Review of a minibinder against a Parabacteroides Arm DNA-binding domain-containing protein

A helical phenylalanine, flanked by leucines and a histidine, was the most distinctive residue of this site on the Arm DNA-binding domain-containing protein from Parabacteroides. Beyond it lay a stretch of small residues and a polar helix bearing lysines. The binder was a three-helix design of 68 residues. All structures and outcomes here were computed predictions, not measurements, and real binding may differ.

Target sequence: MEEKKSTFTVLFYLKKNAPKKDGTVPIMIRITVDGADKTRSAKLSVDPARWDKVKMRVKGKDSYAQQINNVLDQWMRNIGAKYDKIFHREGYVSAEKVDNAVMGVDIAKNTLLKLFKEHNEEFEKKVGK

Starting binder sequence: SRMKRLAKLFENVDSVDPEPRIKGLKAMIKFYKLFVKKYGYEKDKKLKQAYEDIKDELEDVEEMKRNQ

Predicted complex (target, then binder):
């Protein structure tokens, strides 16, 4: 039996049940490892008429398509790198571990900003106003 | 303030280019150190994990840049 990496896929798809007021639809990321998945927002929205669901990219070569597709390429690159790092370090991977590693900087960013706001908000708010 | 200016740089971590990403990650590290020193959060496990995640990502992005 040949040794192979765990089954690993990454999909980008549209959350069609959550359109924004301007008619664009959020792009979601599904990370699947060995049949278990985790889903995350790509923090992008797209005109659904512009979406190629087979290629999982925005159609066309204009600035709009290039900007969004570059961000999706970055997501793919980052997720792949985290998967490989975890696999080499631990010998196995789960979708949750990959998702946590990919989102770690975003979580850290939001954590630091939230704490900063709380301490600023405390100083800016005055009792009895 | 220094922390407010550093916080404005955090959005750079969303860049597709390594140089802005490195800048943003370094700003987050400096912000963490100043924040912990000012408010005494050195033993907060969640905040320490956030710091470790930022450091890990910085090393990865710097390695990627070196291999270009």
């Amino acid at each position: 039996m040949e040794e192979k990496k765990s089954t690993f896929t990454v999909l980008f798809y549209l959350k069609k049940n959550a359109p924004k007021k301007d008619g664009t639809v959020p792009i979601m990321i599904r990370i699947t490892v060995d049949g278990a998945d985790k889903t995350r927002s790509a923090k992008l929205s797209v005109d659904p008429a512009r979406w190629d669901k087979v290629k999982m990219r925005v159609k066309g070569k204009d600035s709009y398509a290039q900007q969004i597709n570059n961000v999706l390429d970055q997501w793919m690159r980052n997720i792949g790198a985290k998967y490989d790092k975890i696999f080499h370090r631990e010998g196995y991977v789960s979708a949750e571990k990959v998702d946590n590693a990919v989102m770690g900087v975003d979580i850290a960013k939001n954590t630091l900003l939230k704490l900063f706001k709380e301490h600023n908000e405390e100083f800016e708010k005055k009792v009895g106003k | 303030s220094r922390m407010k200016r550093l916080a404005k740089l955090f959005e750079n971590v969303d860049s597709v280019d390594p140089e802005p990403r490195i800048k943003g990650l370094k700003a987050m590290i400096k912000f963490y150190k100043l924040f912990v020193k000012k408010y005494g959060y050195e033993k907060d496990k969640k905040l320490k994990q956030a710091y470790e995640d930022i450091k890990d990502e910085l090393e990865d992005v710097e390695e990627m840049k070196r291999n270009q």

1. The candidate carrying Val16Pro, Pro18Leu and Glu57Gln was predicted to bind better than the starting design. In the binder's first loop, Val16 had rested against target Asn70 and Val71; Pro16 kept the Val71 contact and made backbone hydrogen bonds to Asn70 and Gln74. On helix 2, Leu18 reached target Gln74 where proline had had no steady partner, and binder Arg21 gained a hydrogen bond to the same glutamine. On helix 3, Gln57 traded a salt bridge with target Lys82 for a hydrogen bond. Proline may have steadied the loop, but no mutation was tested alone. All three were carried forward as the running best.

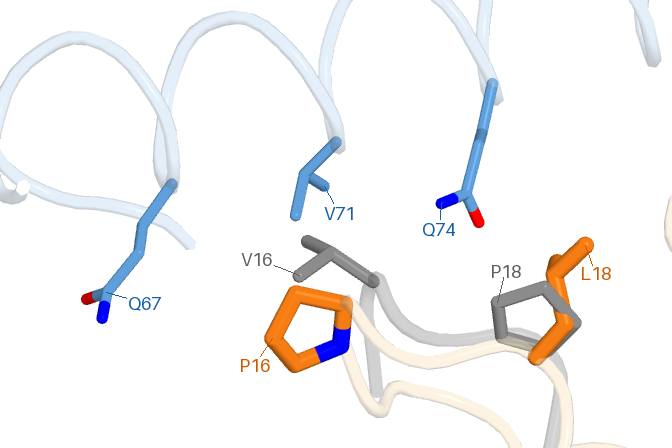
Val16Pro and Pro18Leu near target Gln67, Val71 and Gln74, with the old binder laid onto the new pose, old side chains gray, new ones orange and target residues blue. Here and below, any dashes link polar atoms that lie close in one sampled model; the discussion ignores those that don't recur across predictions.

2. Following Tyr39Phe, the modelled complex was about as stable as that of the running best. Both rings lay against target His119 from binder helix 2, which suggested that the tyrosine hydroxyl contributed little. Tyr39 was retained.

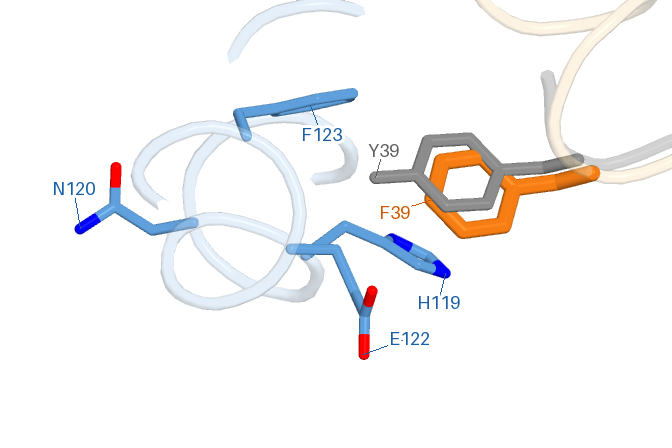
Tyr39Phe beside target His119, Asn120, Glu122 and Phe123.

3. With Phe35Met and Tyr39Gln in place, predicted binding fell. On helix 2, Phe35 had spanned target Leu115 and His119, whereas methionine met only the histidine. Gln39 just grazed His119, against which tyrosine had rested. Flexible side chains probably covered this patch less well than aromatic rings, though their effects could not be separated. Neither was kept.

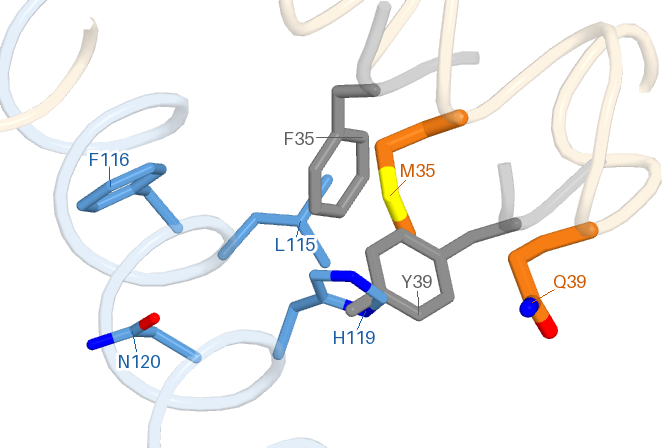
Phe35Met and Tyr39Gln with target Leu115, Phe116, His119 and Asn120.

4. According to the structural model, Arg21His with Met28Asp greatly decreased binding. On helix 2, Arg21 had hydrogen-bonded to target Gln74, and Met28 had nestled among target Val105, Ala108, Lys109 and Leu112. The candidate could not be placed reliably on the target, so its contacts were unknown, and it was dropped. Burying a carboxylate in the methionine's largely nonpolar seat was a plausible cause, although the histidine may have contributed.

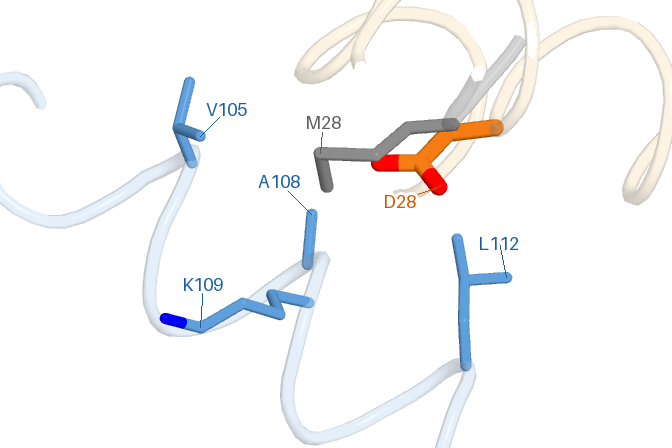
Met28Asp among target Val105, Ala108, Lys109 and Leu112, with the candidate laid onto the earlier design's pose.

5. As a variant of the running best, Lys4Arg with Leu25Ala was a weaker predicted binder. Arginine preserved the helix 1 contact with target Phe116, but alanine on helix 2 no longer reached target Val105. Elsewhere, binder Tyr41 lost its hydrogen bond to target His119, and binder Asp56 its salt bridges to target Lys82 and Lys85. Uncovering the valine seemed the more direct explanation, though it was not isolated. Both mutations were discarded.

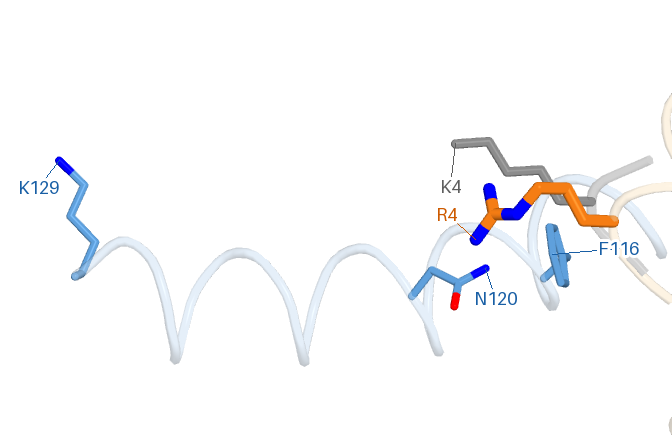
Lys4Arg near target Phe116, Asn120 and Lys129.

6. The Asp60Glu candidate was expected to bind about as well as the running best. On helix 3, aspartate had formed salt bridges with target Lys82 and Lys85. The longer glutamate kept the Lys82 bridge and touched target Ala81, while binder Asp56 lost its own bridge to Lys82. The gains and losses may have cancelled, and the mutation was not adopted.

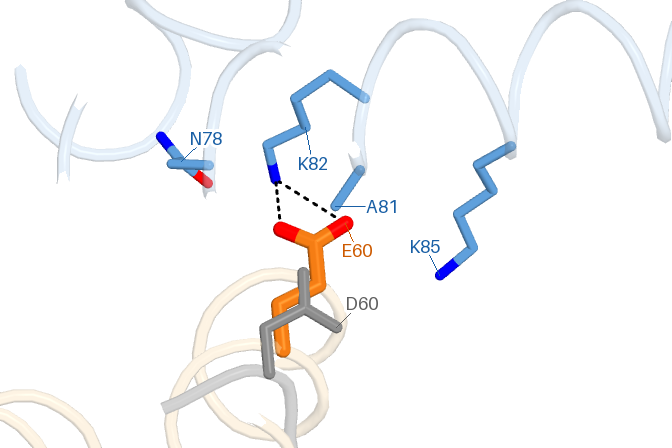
Asp60Glu with target Asn78, Ala81, Lys82 and Lys85.

7. Following Tyr41Thr and Asp53Glu, the computed complex was far less stable. From the binder's second loop, Tyr41 had both leaned on and hydrogen-bonded to target His119; threonine made no lasting contact. On helix 3, Glu53 met target Gly104 as aspartate had. The hydrogen bond from binder Gln57 to target Lys82 also disappeared. Losing the tyrosine's reach was the likeliest cause, but the longer acid could not be cleared, and the running best stood.

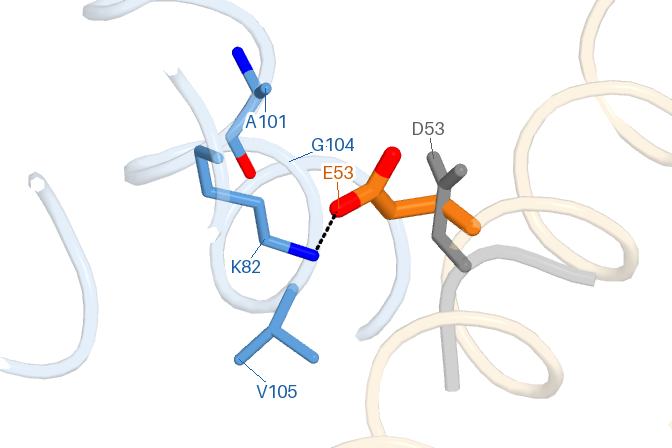
Asp53Glu near target Lys82, Ala101, Gly104 and Val105.

8. With Asp14Asn, Pro16Tyr and Phe35Thr in place, modelled binding fell. Asn14, on helix 1, removed a like-charge pairing with target Asp106 but also a salt bridge to target Lys43. Tyr16 lay across target Leu44, Gln67 and Val71 without the backbone hydrogen bonds seen with proline. Thr35 held target Leu115 but not His119, and binder Phe10 slipped off target Lys109 and Leu112. The new packing apparently did not repay these losses, and nothing was carried forward.

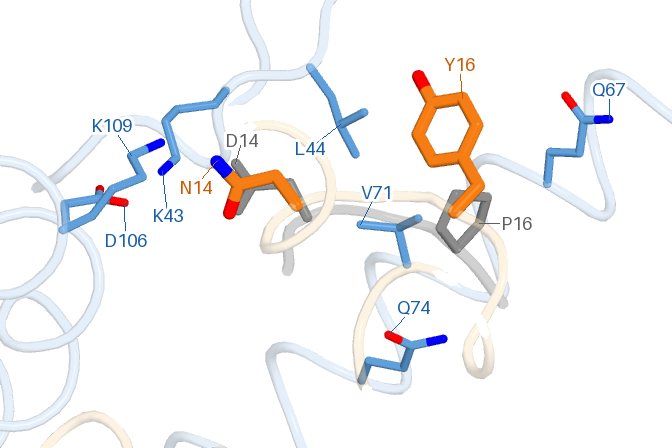
Pro16Tyr and Asp14Asn with target Lys43, Leu44, Gln67, Val71, Gln74, Asp106 and Lys109.

9. In the structural model, Leu25Ala with Phe31Ile sharply decreased binding. Ala25 again fell short of target Val105. Further along helix 2, Phe31 had covered target Leu112 and Phe116, while isoleucine only skimmed Leu112. The drop exceeded that of candidate 5, which shared Leu25Ala, hinting that the ring's loss carried a cost of its own. The pair was set aside.

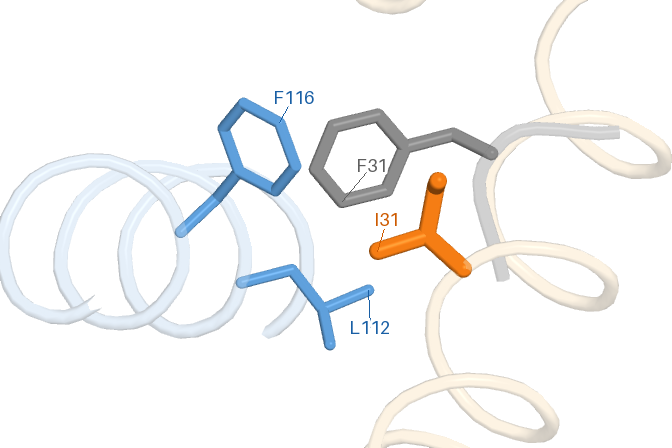
Phe31Ile beside target Leu112 and Phe116.

10. The Phe35Lys and Asp56Pro variant of the running best was a much weaker binder in the prediction. Phe35 had contacted target Leu115 and His119, and Asp56 had paired with target Lys82 and Lys85. No trustworthy arrangement of the new complex emerged. A charge beside the leucine or a backbone-disrupting proline within helix 3 could each have been responsible, and neither was kept.

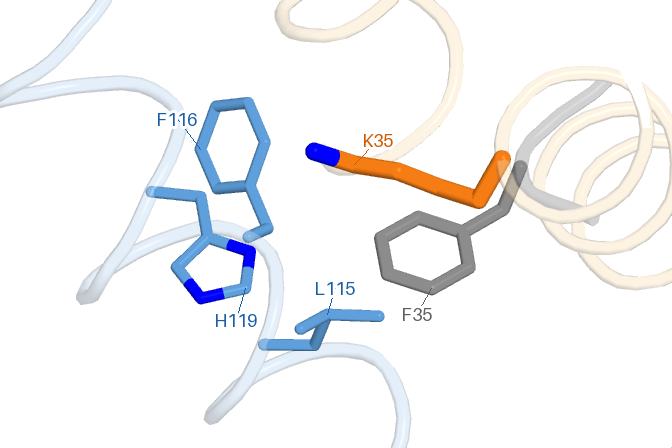
Phe35Lys with target Leu115, Phe116 and His119.

11. The candidate with Arg21Trp and Phe31Ile was predicted to bind far worse than the running best. It replaced both the arginine that had hydrogen-bonded to target Gln74 and the ring that had covered target Leu112 and Phe116. Its position on the target was too uncertain for new contacts to be read. The result echoed candidate 9, but the bulky tryptophan may also have interfered. Both mutations were dropped.

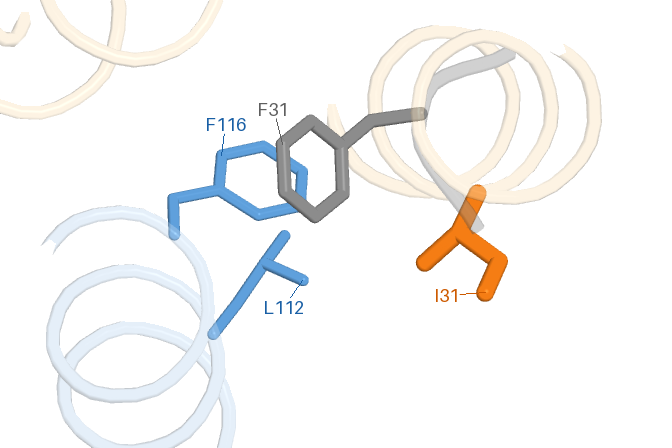
Phe31Ile shown with target Leu112 and Phe116.

12. Following Tyr39Trp, Lys46Arg and Asp53Gly, the modelled complex was much less stable. Trp39 stayed against target His119 and added a hydrogen bond, and Arg46 brushed target Thr111 from a previously unengaged position on helix 3. Gly53 kept only a faint contact with target Gly104 and Asn100. Further away, binder Pro16 and Arg21 lost their hydrogen bonds to target Gln74. Glycine may have loosened helix 3, or the larger ring may have shifted the binder. The running best was unchanged.

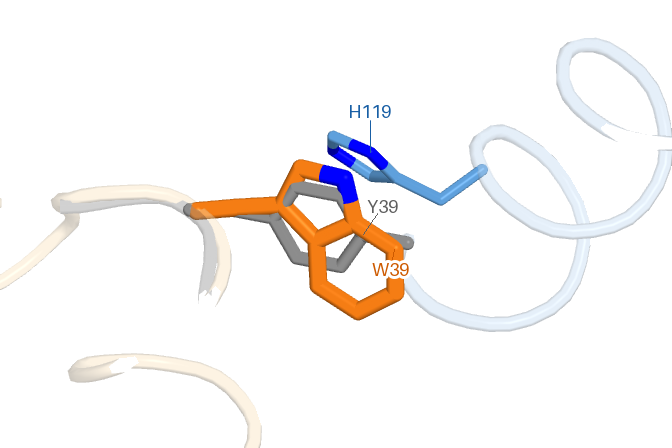
Tyr39Trp beside target His119, with the old binder laid onto the new pose.

13. With Arg2Glu and Ala50Asn in place, predicted binding rose. Position 2, on helix 1, had no steady target contact before or after, and Asn50, on helix 3, sat against target Ala108 as alanine had. Binder Asp14 and Met28 lost packing against target Lys43 and Leu112, respectively. The contacts did not explain the gain. Both mutations entered the running best.

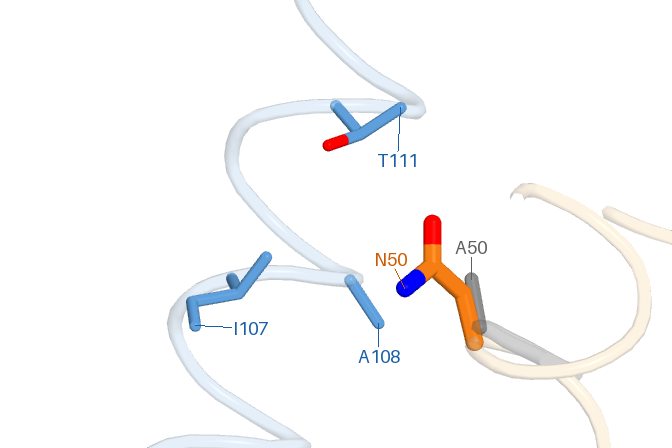
Ala50Asn near target Ile107, Ala108 and Thr111.

14. According to the model, Leu18Phe, Met28Tyr and Asp53Glu together greatly decreased binding. Phe18 lost leucine's light contact with target Gln74, and Glu53 met target Gly104 more loosely than aspartate had. Tyr28 hydrogen-bonded to the backbone of target Ala108 and reached Leu112, but gave up Val105 and Lys109. Binder Leu25 also left that valine. A rigid ring may have fitted this central position less well than flexible methionine, though it was not tested alone. None was retained.

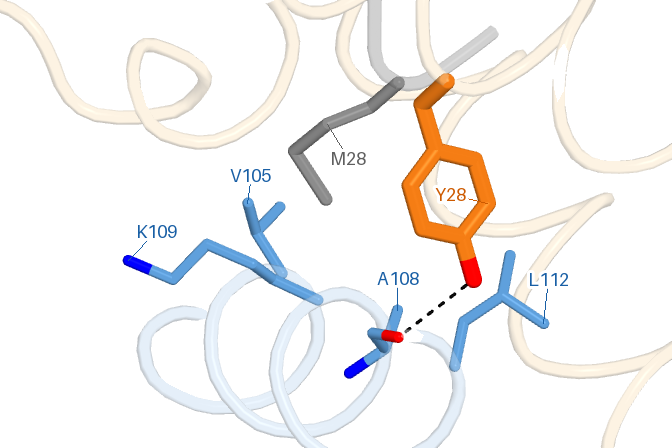
Met28Tyr among target Val105, Ala108, Lys109 and Leu112.

15. As a variant of the running best, Asp60Thr was a stronger predicted binder. Threonine surrendered the salt bridges to target Lys82 and Lys85 and made only glancing contact with Asn78, Ala81 and Lys82, so the contacts offered no direct explanation. With binder Asp56 already serving those lysines, another acid, whether aspartate or glutamate, may have been redundant and crowded like charges on helix 3. Thr60 was carried forward.

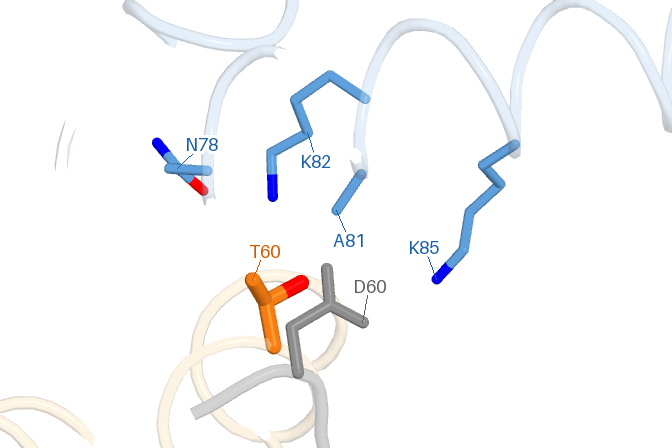
Asp60Thr with target Asn78, Ala81, Lys82 and Lys85.

16. The candidate combining Asp14Ser, Phe31Leu and Asn50Gln was expected to bind far worse than the running best. Ser14 lost salt bridges to target Lys43 and Lys109, while Leu31 left target Phe116 and hardly reached Leu112. Gln50 kept target Ala108 and added Thr111, apparently too little to offset the missing charge pairs and aromatic packing. The candidate was discarded.

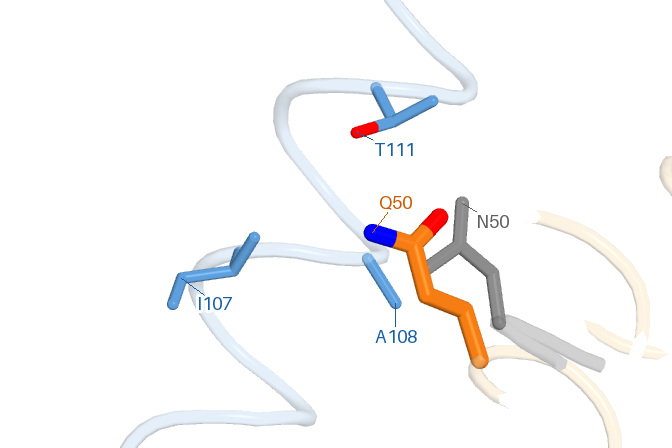
Asn50Gln near target Ile107, Ala108 and Thr111.

17. Following Leu47Tyr, Ile54Met and Gln57His, the computed complex was far less stable. All lay on helix 3. Tyr47 kept target Leu115 and added Thr111, Met54 stayed on target Ala108, and His57 held the hydrogen bond to target Lys82 but lost that to Asn78. Binder Lys4, Phe10 and Met28 parted from target Phe116, Lys109 and Val105, respectively. A bulkier helix 3 face may have tilted the other helices away. The mutations were not adopted.

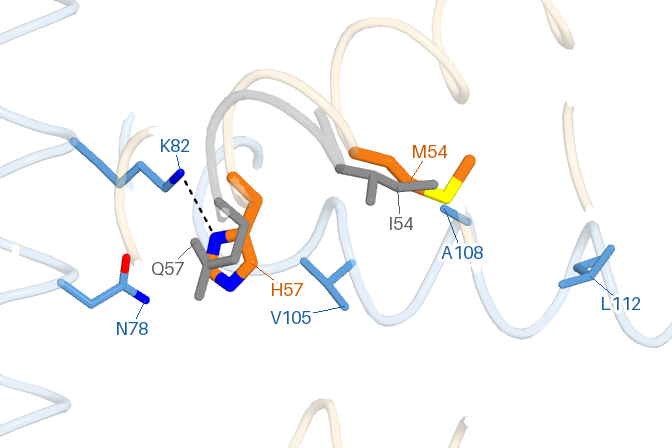
Gln57His and Ile54Met with target Asn78, Lys82, Val105, Ala108 and Leu112.

18. With Phe31Arg in place, modelled binding fell. Arginine only grazed target Leu112, where the ring had covered both Leu112 and Phe116. Binder Leu6 picked up target Phe116 as binder Lys4 left it, and binder Met28 lost target Val105. This single mutation gave the clearest support for the inference that the nonpolar patch favored an aromatic partner. Phe31 stayed.

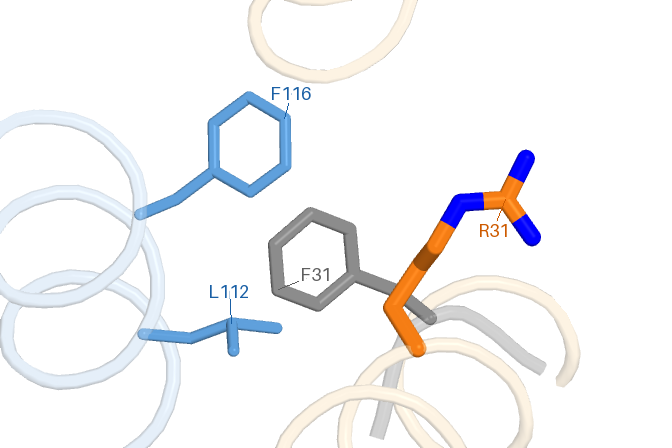
Phe31Arg beside target Leu112 and Phe116.

19. According to the structural model, Asp56Ser decreased binding. Salt bridges from helix 3 to target Lys82 and Lys85 gave way to a hydrogen bond with Lys85. A neutral hydroxyl probably could not replace the charge, particularly with the acid at binder position 60 already gone. Asp56 was retained.

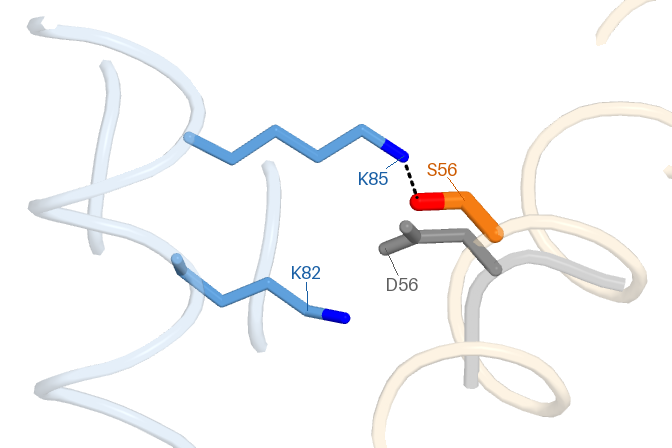
Asp56Ser with target Lys82 and Lys85.

Candidate 15 was the best overall. It carried Arg2Glu, Val16Pro, Pro18Leu, Ala50Asn, Glu57Gln and Asp60Thr, had a confidently modelled interface, and was predicted to bind far better than the starting design.

Final binder sequence: SEMKRLAKLFENVDSPDLEPRIKGLKAMIKFYKLFVKKYGYEKDKKLKQNYEDIKDQLETVEEMKRNQ

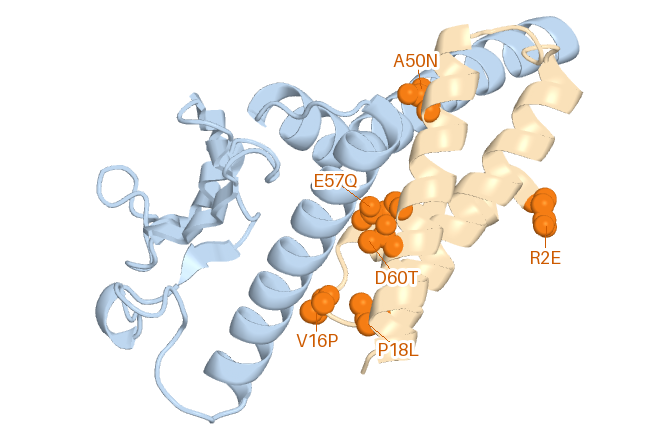
The whole final complex, with the target pale blue, the binder pale orange and side chains that differ from the start as orange spheres.

The predictions favored a nonpolar face on binder helix 2: Leu25 and flexible Met28 over target Val105, Phe31 over target Leu112 and Phe116, and Phe35 over target Leu115 and His119. Rings at binder positions 39 and 41 completed the cover of that histidine, with tyrosine or phenylalanine serving about equally at 39. Of these positions, only 31 and 39 were tested alone.

Around that face, the predictions favored an acid at binder position 56 for target Lys82 and Lys85, but threonine at 60. Evidence from grouped mutations supported binder Pro16, Leu18 and Arg21 around target Gln74, binder Asp14 by target Lys43 and Lys109, and binder Gln57 by target Asn78 and Lys82. The changes to avoid, mostly inferred from combinations, were shrinking or charging the nonpolar face, removing the ring at 41, replacing Asp53 opposite target Gly104, and putting proline, glycine or several bulkier side chains into helix 3.